Mutating a nanobody against a universal stress protein

The target is a universal stress protein from a Planctomycetales bacterium: MIRKIDFNTLLVPIDFSENSKAAFAQAIGLVSGDNPVVILLHVIDSALPEFAETHDLGTREQIAQRMRERAGRLLTEYTEACPEGIEVDPIICEGRPFMEILQKADDFAVDAIVMSKVGRRGKVEELLFGSTAEKVLRGSTKPVLVLPSCD

The starting binder is a nanobody, numbered sequentially along its chain: QVKLEESGGGSVQAGGSLRLSCAASGHISDDYIMGWFRQVPGKEREGVARIFSSSGRTWYADSVRDRFTISQDNAKNTVYLQMNSLKLEDTAIYYCTLFFIIVNGNNSATDVWGQGTQVTVSS

The two are predicted to dock like this:
């Protein structure tokens, strides 16, 4: 007997690209069951604040704080668009994107990770996954839904 | 900076009960998810229970469902884990955790972990 998979809690990594916005919209359409939840995860790549500090653009902490503030404002726009009956929980963390995605998927016992692949241009080479998506696919213990890009 | 202080660990006989507490201190301006992970030395940590501050929604690992209850006192930014019918396999270090749901720039973006409290169940 094949059992129906219930996507009650989904994790959507968000980098604010059009592809990640599309992945979020598709995750909203996929969640089901009692009290469905979509976790929006934005990972600040820790290499970026460190790089900026070594180039005298501010302290690591100041730069990371500004990046968190910007990410928070952007994520709020996503939560405002959510249909009634679906809880959307935006979370910001810092680290290596693929590692944090895998860790949070395990930490929150999500039913799946929802991602978009890099855009499509009609050439085979342009159908390749981004670096983060490839590493998530290789390391995930959770189902990973890789959705077509919006073209 | 947000800090977590755990209490309530200790030793108990199998079938007994313990109540863990975790108080969050510091400036908390966002919604959050608080909860508990546990770790047996040499094994990977596992989530035990969590509660969402805004909705009160709870989650429990299957291994503890119906035996453990998580609750919150939002006036004190404190969560409690009531652990009943304790088994030998519940022996572990229990870590309180906090994940911010929305970061308004007043809190760190990283998850917050307590120091851990030992729970030991003996026969």
């Amino acid at each position: 007997m094949i059992r129906k998979i219930d996507f009650n809690t989904l994790l959507v990594p968000i980098d604010f690209s059009e592809n990640s916005k599309a992945a979020f919209a598709q995750a909203i359409g996929l969640v089901s069951g009692d009290n469905p939840v979509v976790i929006l995860l934005h990972v600040i790549d820790s290499a970026l604040p460190e790089f900026a500090e070594t180039h005298d653009l501010g302290t690591r902490e100041q730069i990371a704080q500004r990046m968190r503030e910007r990410a928070g404002r952007l994520l709020t726009e996503y939560t405002e668009a959510c249909p009634e009956g679906i809880e959307v929980d935006p979370i910001i963390c810092e680290g290596r994107p693929f590692m944090e995605i895998l860790q949070k998927a395990d930490d929150f016992a999500v039913d799946a990770i929802v991602m978009s692949k890099v855009g499509r241009r009609g050439k085979v080479e342009e159908l390749l996954f981004g670096s983060t998506a490839e590493k998530v696919l290789r390391g995930s213990t959770k189902p990973v839904l890789v959705l077509p890009s919006c073209d | 900076q947000v800090k977590l202080e755990e209490s309530g660990g200790g030793s108990v006989q199998a079938g007994g009960s313990l109540r863990l507490s975790c108080a969050a201190s510091g400036h908390i301006s966002d919604d959050y998810i608080m909860g508990w992970f546990r770790q047996v030395p040499g094994k990977e940590r596992e989530g035990v229970a969590r509660i969402f501050s805004s909705s009160g929604r709870t989650w429990y690992a299957d291994s503890v469902r119906d035996r453990f209850t998580i609750s919150q006192d939002n006036a004190k930014n404190t969560v409690y884990l009531q652990m009943n019918s304790l088994k030998l396999e519940d022996t572990a270090i229990y870590y309180c955790t906090l994940f911010f749901i929305i970061v308004n720039g007043n809190n760190s973006a990283t998850d917050v972990w307590g120091q851990g409290t030992q729970v030991t169940v003996s026969s």

All structures and binding outcomes here are computed predictions, and none has been measured.

Problem: Are threonine in place of Ser55 and glutamine in place of Asp111 in the binder harmful or helpful to the complex?

Solution: Harmful, by prediction. Ser55 in CDR2 only grazes target Glu87 and Asp111 in CDR3 has no steady partner, so their contacts don't explain the loss. The variant cannot be placed reliably, and the starting design remains the template, the best design so far on which each trial builds.

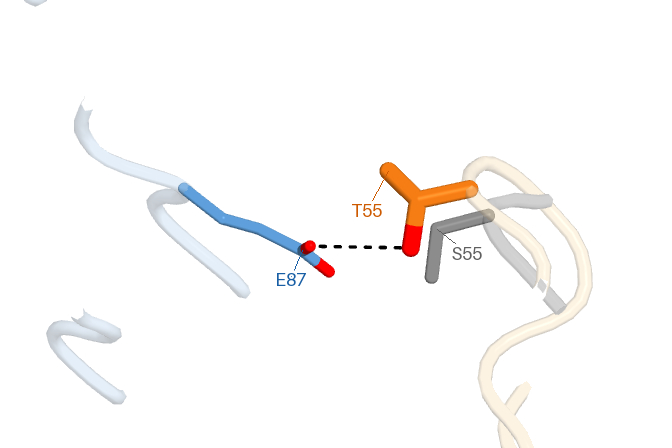
Threonine (orange) in place of Ser55 (gray), with target Glu87 in blue. In every panel, a dashed line is a polar contact in that particular model; the text counts only contacts that most of the models share.

Problem: Up, down or flat: where does binding go with glutamate in place of Ile101, alanine in place of Gly105 and valine in place of Ser108?

Solution: Far down in the prediction, with no dependable pose. In the template's CDR3, Ile101 rests against target Asp89 and Pro90, and the Gly105 backbone hydrogen-bonds to target Gln65. Glutamate may repel that aspartate, though the trial doesn't isolate it.

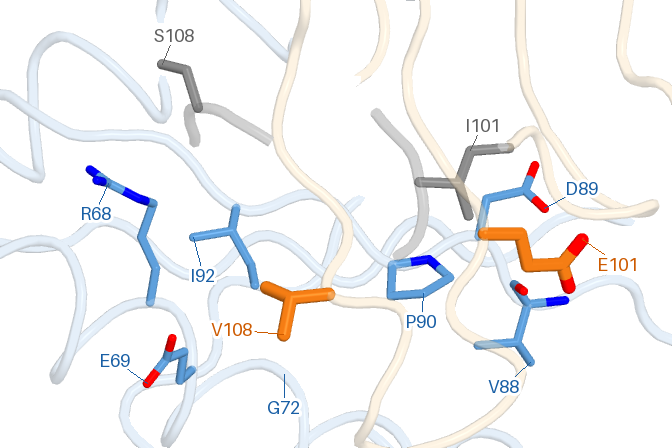
Glutamate in place of Ile101 and valine in place of Ser108, with target Arg68, Asp89 and Pro90.

Problem: How would valine in place of Ile102 and glycine in place of Asn106 change the interaction?

Solution: They are predicted to strengthen it, and both enter the template. Val102 keeps isoleucine's packing and backbone-to-backbone hydrogen bond with target Pro90, and adds target Gly72 and Ile92. Position 106 trades a faint contact with target Gln65 for faint ones with Arg68 and Gly72, while binder Gly105 loses its bond to Gln65. The smaller pair may let CDR3 settle closer.

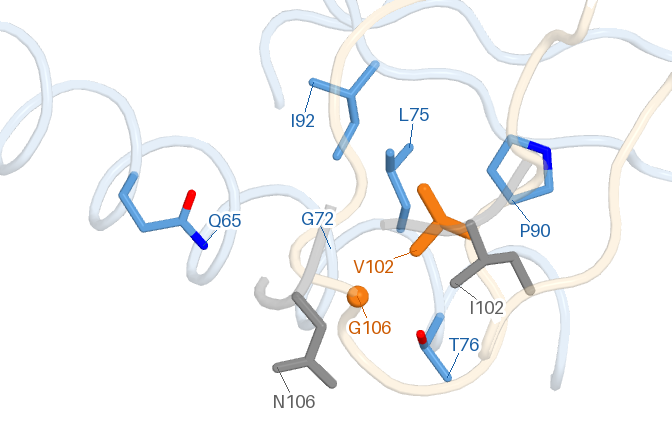
Valine in place of Ile102 and glycine in place of Asn106, with target Gln65, Gly72, Pro90 and Ile92.

Problem: Do proline in place of Ser55 and aspartate in place of Gly105 leave binding unchanged?

Solution: No, predicted binding drops sharply and the pose becomes uncertain. Ser55 only brushes target Glu87, but the template's Gly105 backbone now bonds to Thr76 on a target helix, where a side chain may not fit.

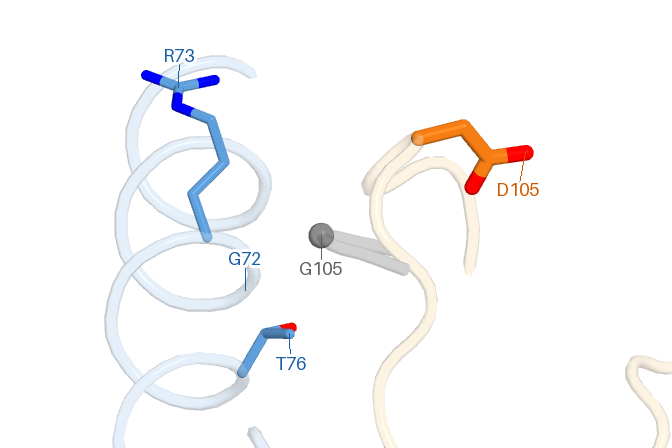
Aspartate in place of Gly105, overlaid on the template's pose, with target Gly72, Arg73 and Thr76.

Problem: Are tyrosine in place of Arg50, glycine in place of Ile101 and serine in place of Val102 harmful or helpful?

Solution: Very harmful in the model, which finds no convincing complex. Arg50 in CDR2 lies against target Phe108 and hydrogen-bonds to its backbone, while Ile101 and Val102 cover the target strand around Pro90. Glycine and serine probably give up much of that nonpolar packing.

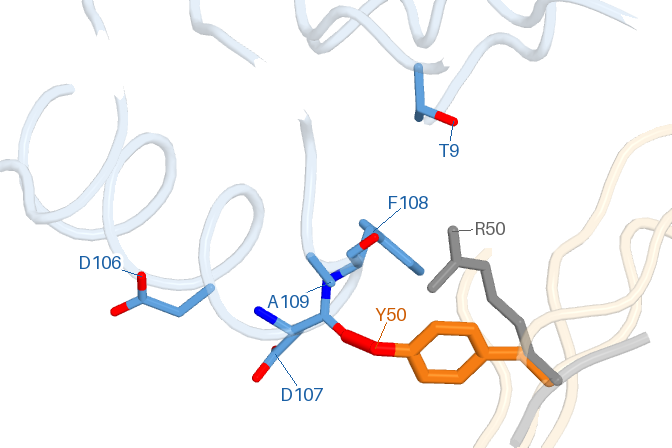
Tyrosine in place of Arg50, with target Asp107, Phe108 and Ala109.

Problem: Does binding go up, down or stay flat with tyrosine in place of Arg50, isoleucine in place of Phe100 and proline in place of Ser108?

Solution: Computed binding goes far down, again without a reliable pose. Binder Phe100 and Ser108 hardly reach the target, so likely causes are losing arginine's hold on target Phe108 or constraining CDR3 with proline.

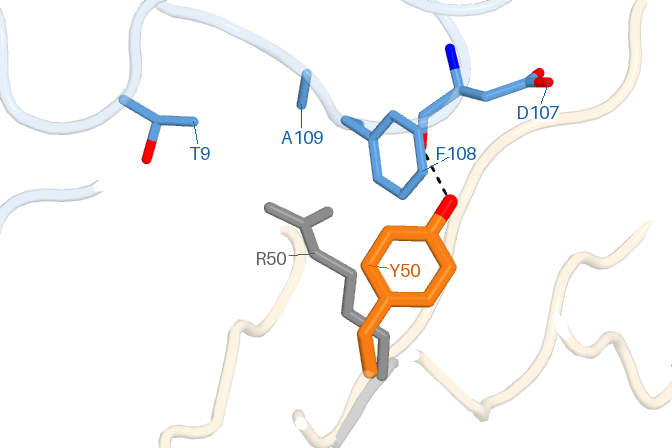
Tyrosine in place of Arg50, with target Thr9, Asp107 and Phe108.

Problem: How would just isoleucine in place of Phe100 and histidine in place of Ser108 change the interaction?

Solution: They are expected to weaken it. Before and after, binder position 100 skims target Pro90 and Ile91, and position 108 skims target Arg68. The contacts offer no explanation.

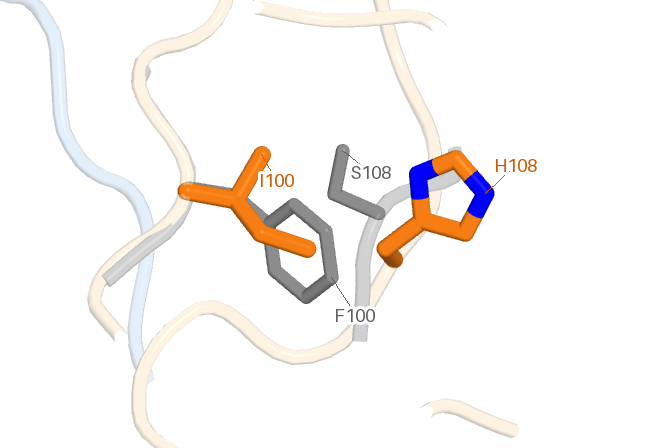
Isoleucine in place of Phe100 and histidine in place of Ser108, with no target residue near enough to draw.

Problem: Do asparagine in place of Arg57 and proline in place of Phe99 leave binding unchanged?

Solution: No, modelled binding falls steeply, and the new contacts are uncertain. In the template, Arg57 bonds to the target's Asn35 backbone and leans on Val37, while Phe99 meets target Lys104 and Phe108. Asparagine may be too short, and proline may distort CDR3.

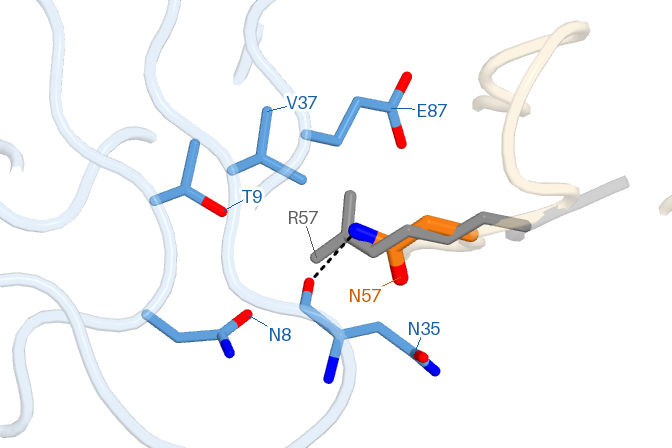
Asparagine in place of Arg57, with target Asn8, Asn35 and Val37.

Problem: Up, down or flat: what follows from glutamate in place of Gly106, valine in place of Thr110 and glycine in place of Asp111?

Solution: Predicted binding goes far down, with no trustworthy placement. These CDR3 residues touch the target lightly at most, so lost contacts don't account for it. Moving a glycine might alter the loop's shape.

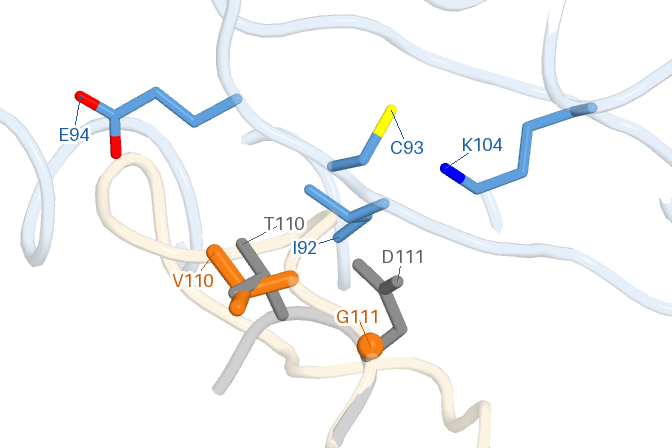
Valine in place of Thr110 and glycine in place of Asp111, overlaid on the template's pose, with target Glu94 and Lys104.

Problem: How would valine in place of Arg50 and methionine in place of Val102 change the interaction?

Solution: They would greatly weaken it, says the prediction, leaving the pose unresolved. Valine's side chain cannot make arginine's hydrogen bond to target Phe108, and methionine may be too long for the space between target Gly72, Pro90 and Ile92.

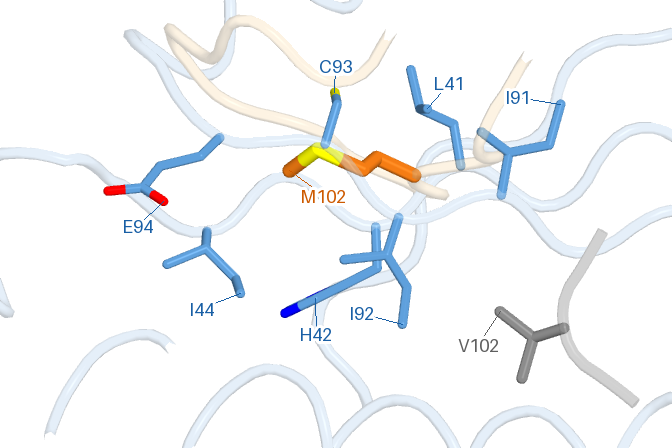
Methionine in place of Val102, overlaid on the template's pose, with target Leu41, Ile44, Ile91 and Ile92.

Problem: Do lysine in place of Arg50, isoleucine in place of Val102 and proline in place of Gly105 leave binding unchanged?

Solution: No, computed binding is much weaker, and no clear pose emerges. The starting design accommodates Ile102, so suspicion falls more on lysine and proline, which could disrupt hydrogen bonds to target Phe108 and Thr76 respectively.

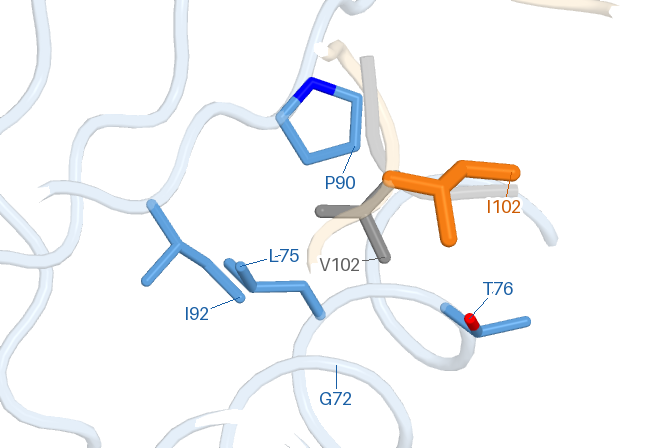
Isoleucine in place of Val102, overlaid on the template's pose, with target Gly72, Pro90 and Ile92.

Problem: Are arginine in place of Phe52, asparagine in place of Ser53 and asparagine in place of Thr110 harmful or helpful?

Solution: Very helpful, by prediction, and all three join the template. Phe52 simply rests on target Asp89, whereas Arg52 forms salt bridges with target Glu87 and Asp89, lies along Glu87 and bonds to the Val88 backbone. A positive charge plausibly suits this acidic strand. Binder position 53 stays out of steady contact, but Asn110 gains a hydrogen bond to the target's Glu94 backbone, so arginine cannot take sole credit.

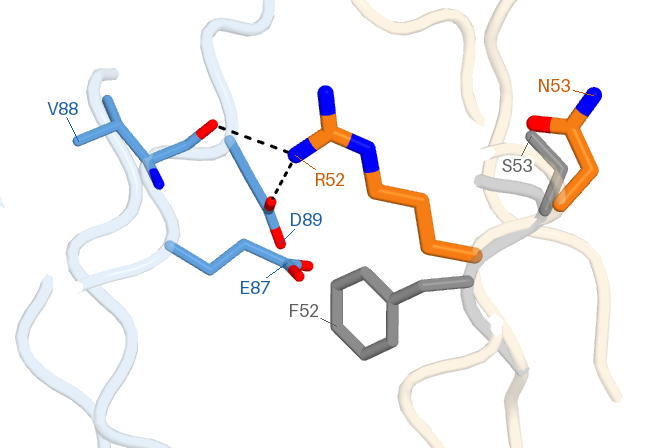
Arginine in place of Phe52 and asparagine in place of Ser53, with target Glu87, Val88 and Asp89.

Problem: Up, down or flat: how do lysine in place of Arg52 and valine in place of Ile101 affect binding?

Solution: About flat in the model, so the template stays. Lysine keeps both salt bridges but loses the bond to target Val88, and valine loosens the packing on target Asp89, Pro90 and Ile91. New hydrogen bonds from binder Ser108 and Asn110 to target Arg68 may compensate.

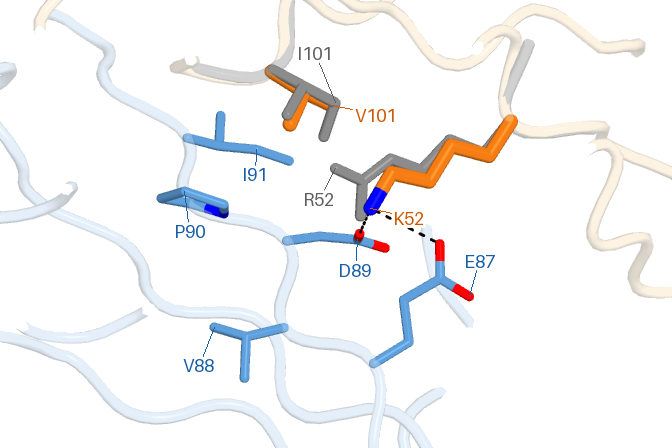
Lysine in place of Arg52 and valine in place of Ile101, with target Glu87, Asp89 and Pro90.

Problem: How would lysine in place of Arg50, methionine in place of Phe99 and arginine in place of Ser108 change the interaction?

Solution: They are predicted to weaken it severely. Methionine keeps phenylalanine's partners. Lysine sits against target Asp107 and Phe108 without arginine's backbone bond, binder position 108 loses its backbone bond to target Arg68, and binder Asn107 releases target Gln65. The missing hydrogen bonds may be the cause.

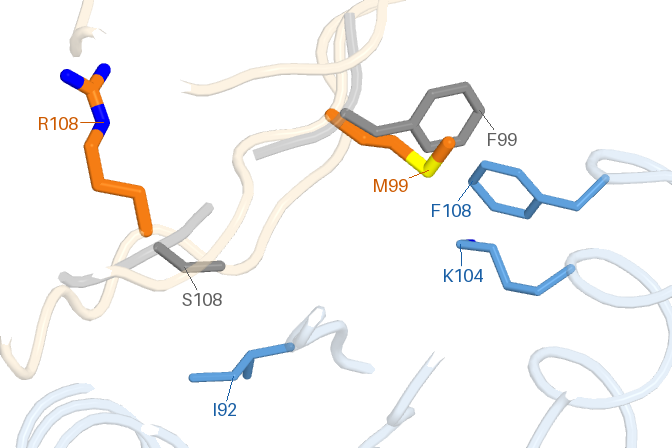
Methionine in place of Phe99 and arginine in place of Ser108, with target Ile92, Lys104 and Phe108.

Problem: Do tryptophan in place of Arg50 and valine in place of Phe100 leave binding unchanged?

Solution: No, expected binding goes far down. Binder position 100 remains peripheral. Tryptophan presses on target Asp107 and Phe108 but lacks the backbone bond, suggesting that packing alone cannot replace arginine.

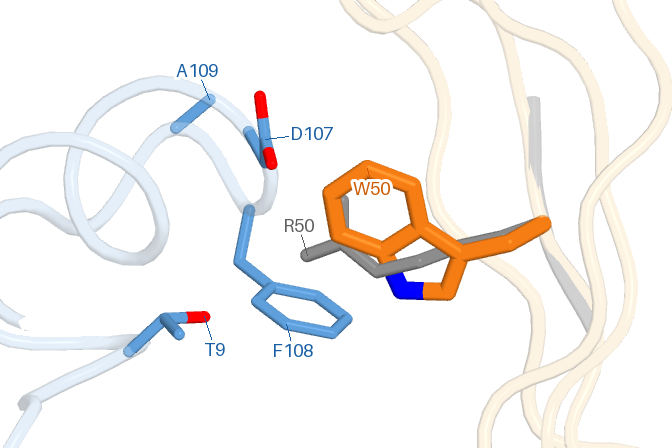
Tryptophan in place of Arg50, with target Asp107, Phe108 and Ala109.

Problem: Are leucine in place of Phe99 and aspartate in place of Asn107 harmful or helpful?

Solution: Neither; the prediction is roughly neutral, and the template stands. Leucine holds target Phe108 while exchanging Lys104 for Ile91. Aspartate gives up the hydrogen bond to target Gln65 and only grazes Arg68, so that bond seems dispensable.

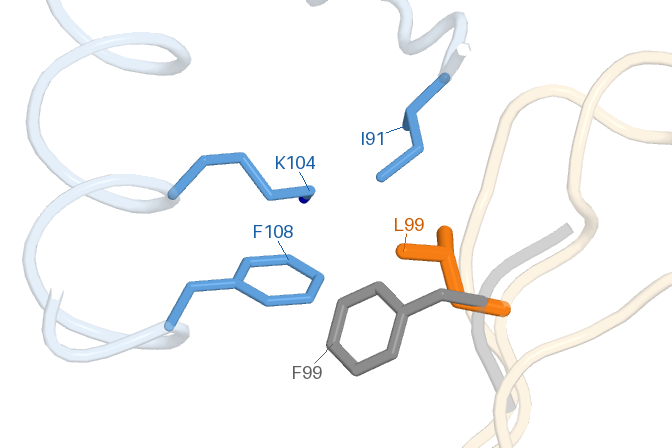
Leucine in place of Phe99, with target Ile91, Lys104 and Phe108.

Problem: Up, down or flat: where does binding go with tryptophan in place of Arg52, threonine in place of Ser55 and aspartate in place of Ser108?

Solution: Down, as computed. Tryptophan hydrogen-bonds to target Asp89 but forfeits the salt bridges, and threonine loses the bond that Ser55 now makes to target Glu87. Aspartate retains the backbone bond to target Arg68, which points toward the CDR2 mutations as the likelier cause.

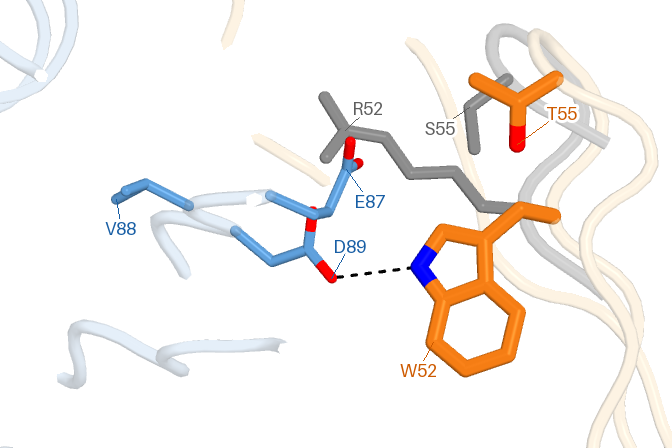
Tryptophan in place of Arg52 and threonine in place of Ser55, with target Glu87, Val88 and Asp89.

Problem: How would tryptophan in place of Phe99 and glutamine in place of Asn107 change the interaction?

Solution: They likely wouldn't, the model suggests, and neither is kept. Tryptophan stays on target Phe108 but leaves Lys104, and glutamine loses the bond to target Gln65. Covering the target's phenylalanine appears to be enough here.

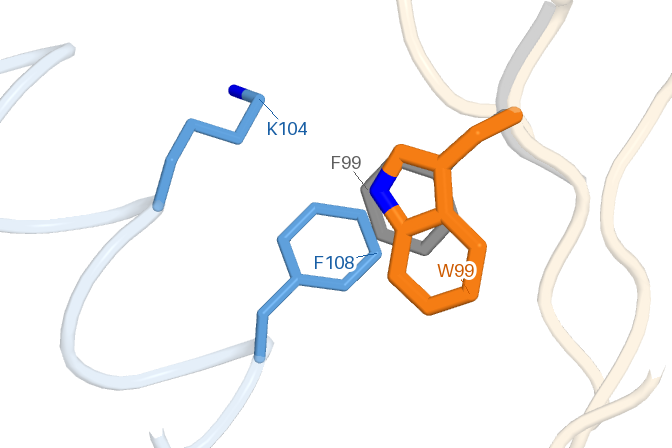
Tryptophan in place of Phe99, with target Lys104 and Phe108.

The best design overall carries Arg52, Asn53, Val102, Gly106 and Asn110. Its interface is confidently modelled, and it is predicted to bind far better than the start: QVKLEESGGGSVQAGGSLRLSCAASGHISDDYIMGWFRQVPGKEREGVARIRNSSGRTWYADSVRDRFTISQDNAKNTVYLQMNSLKLEDTAIYYCTLFFIVVNGGNSANDVWGQGTQVTVSS

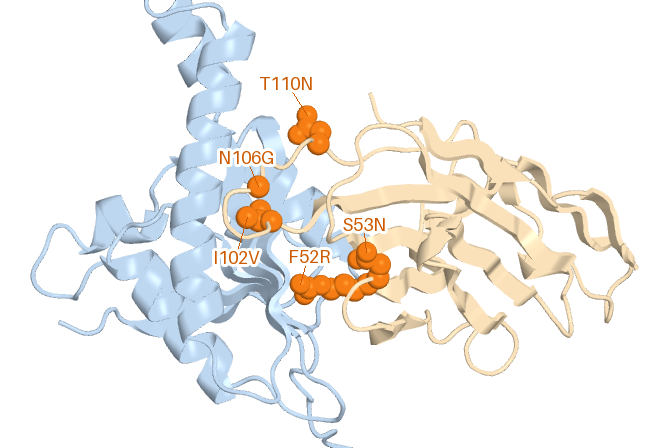
The final complex, with the target pale blue, the binder pale orange and side chains that differ from the start as orange spheres.

The predictions favor a positive side chain at binder position 52, arginine or apparently lysine, facing target Glu87 and Asp89, with Ser55 alongside. They favor branched nonpolar residues at 101 and 102, where the binder's backbone pairs with target Pro90, and a sizeable hydrophobic residue at 99 (phenylalanine, leucine or tryptophan) against target Phe108. Binder Arg50 bonds to that same phenylalanine's backbone, framework Phe37 and Arg45 hold target Asp107, and binder Asn110 reaches target Glu94.

The predictions disfavor replacing binder Arg50, even with lysine, adding side chains at Gly105 or Gly106, putting polar residues at 101 or 102, and introducing proline into the binding loops. Every such variant fares far worse, although each carries other mutations too, so the individual causes remain inferences.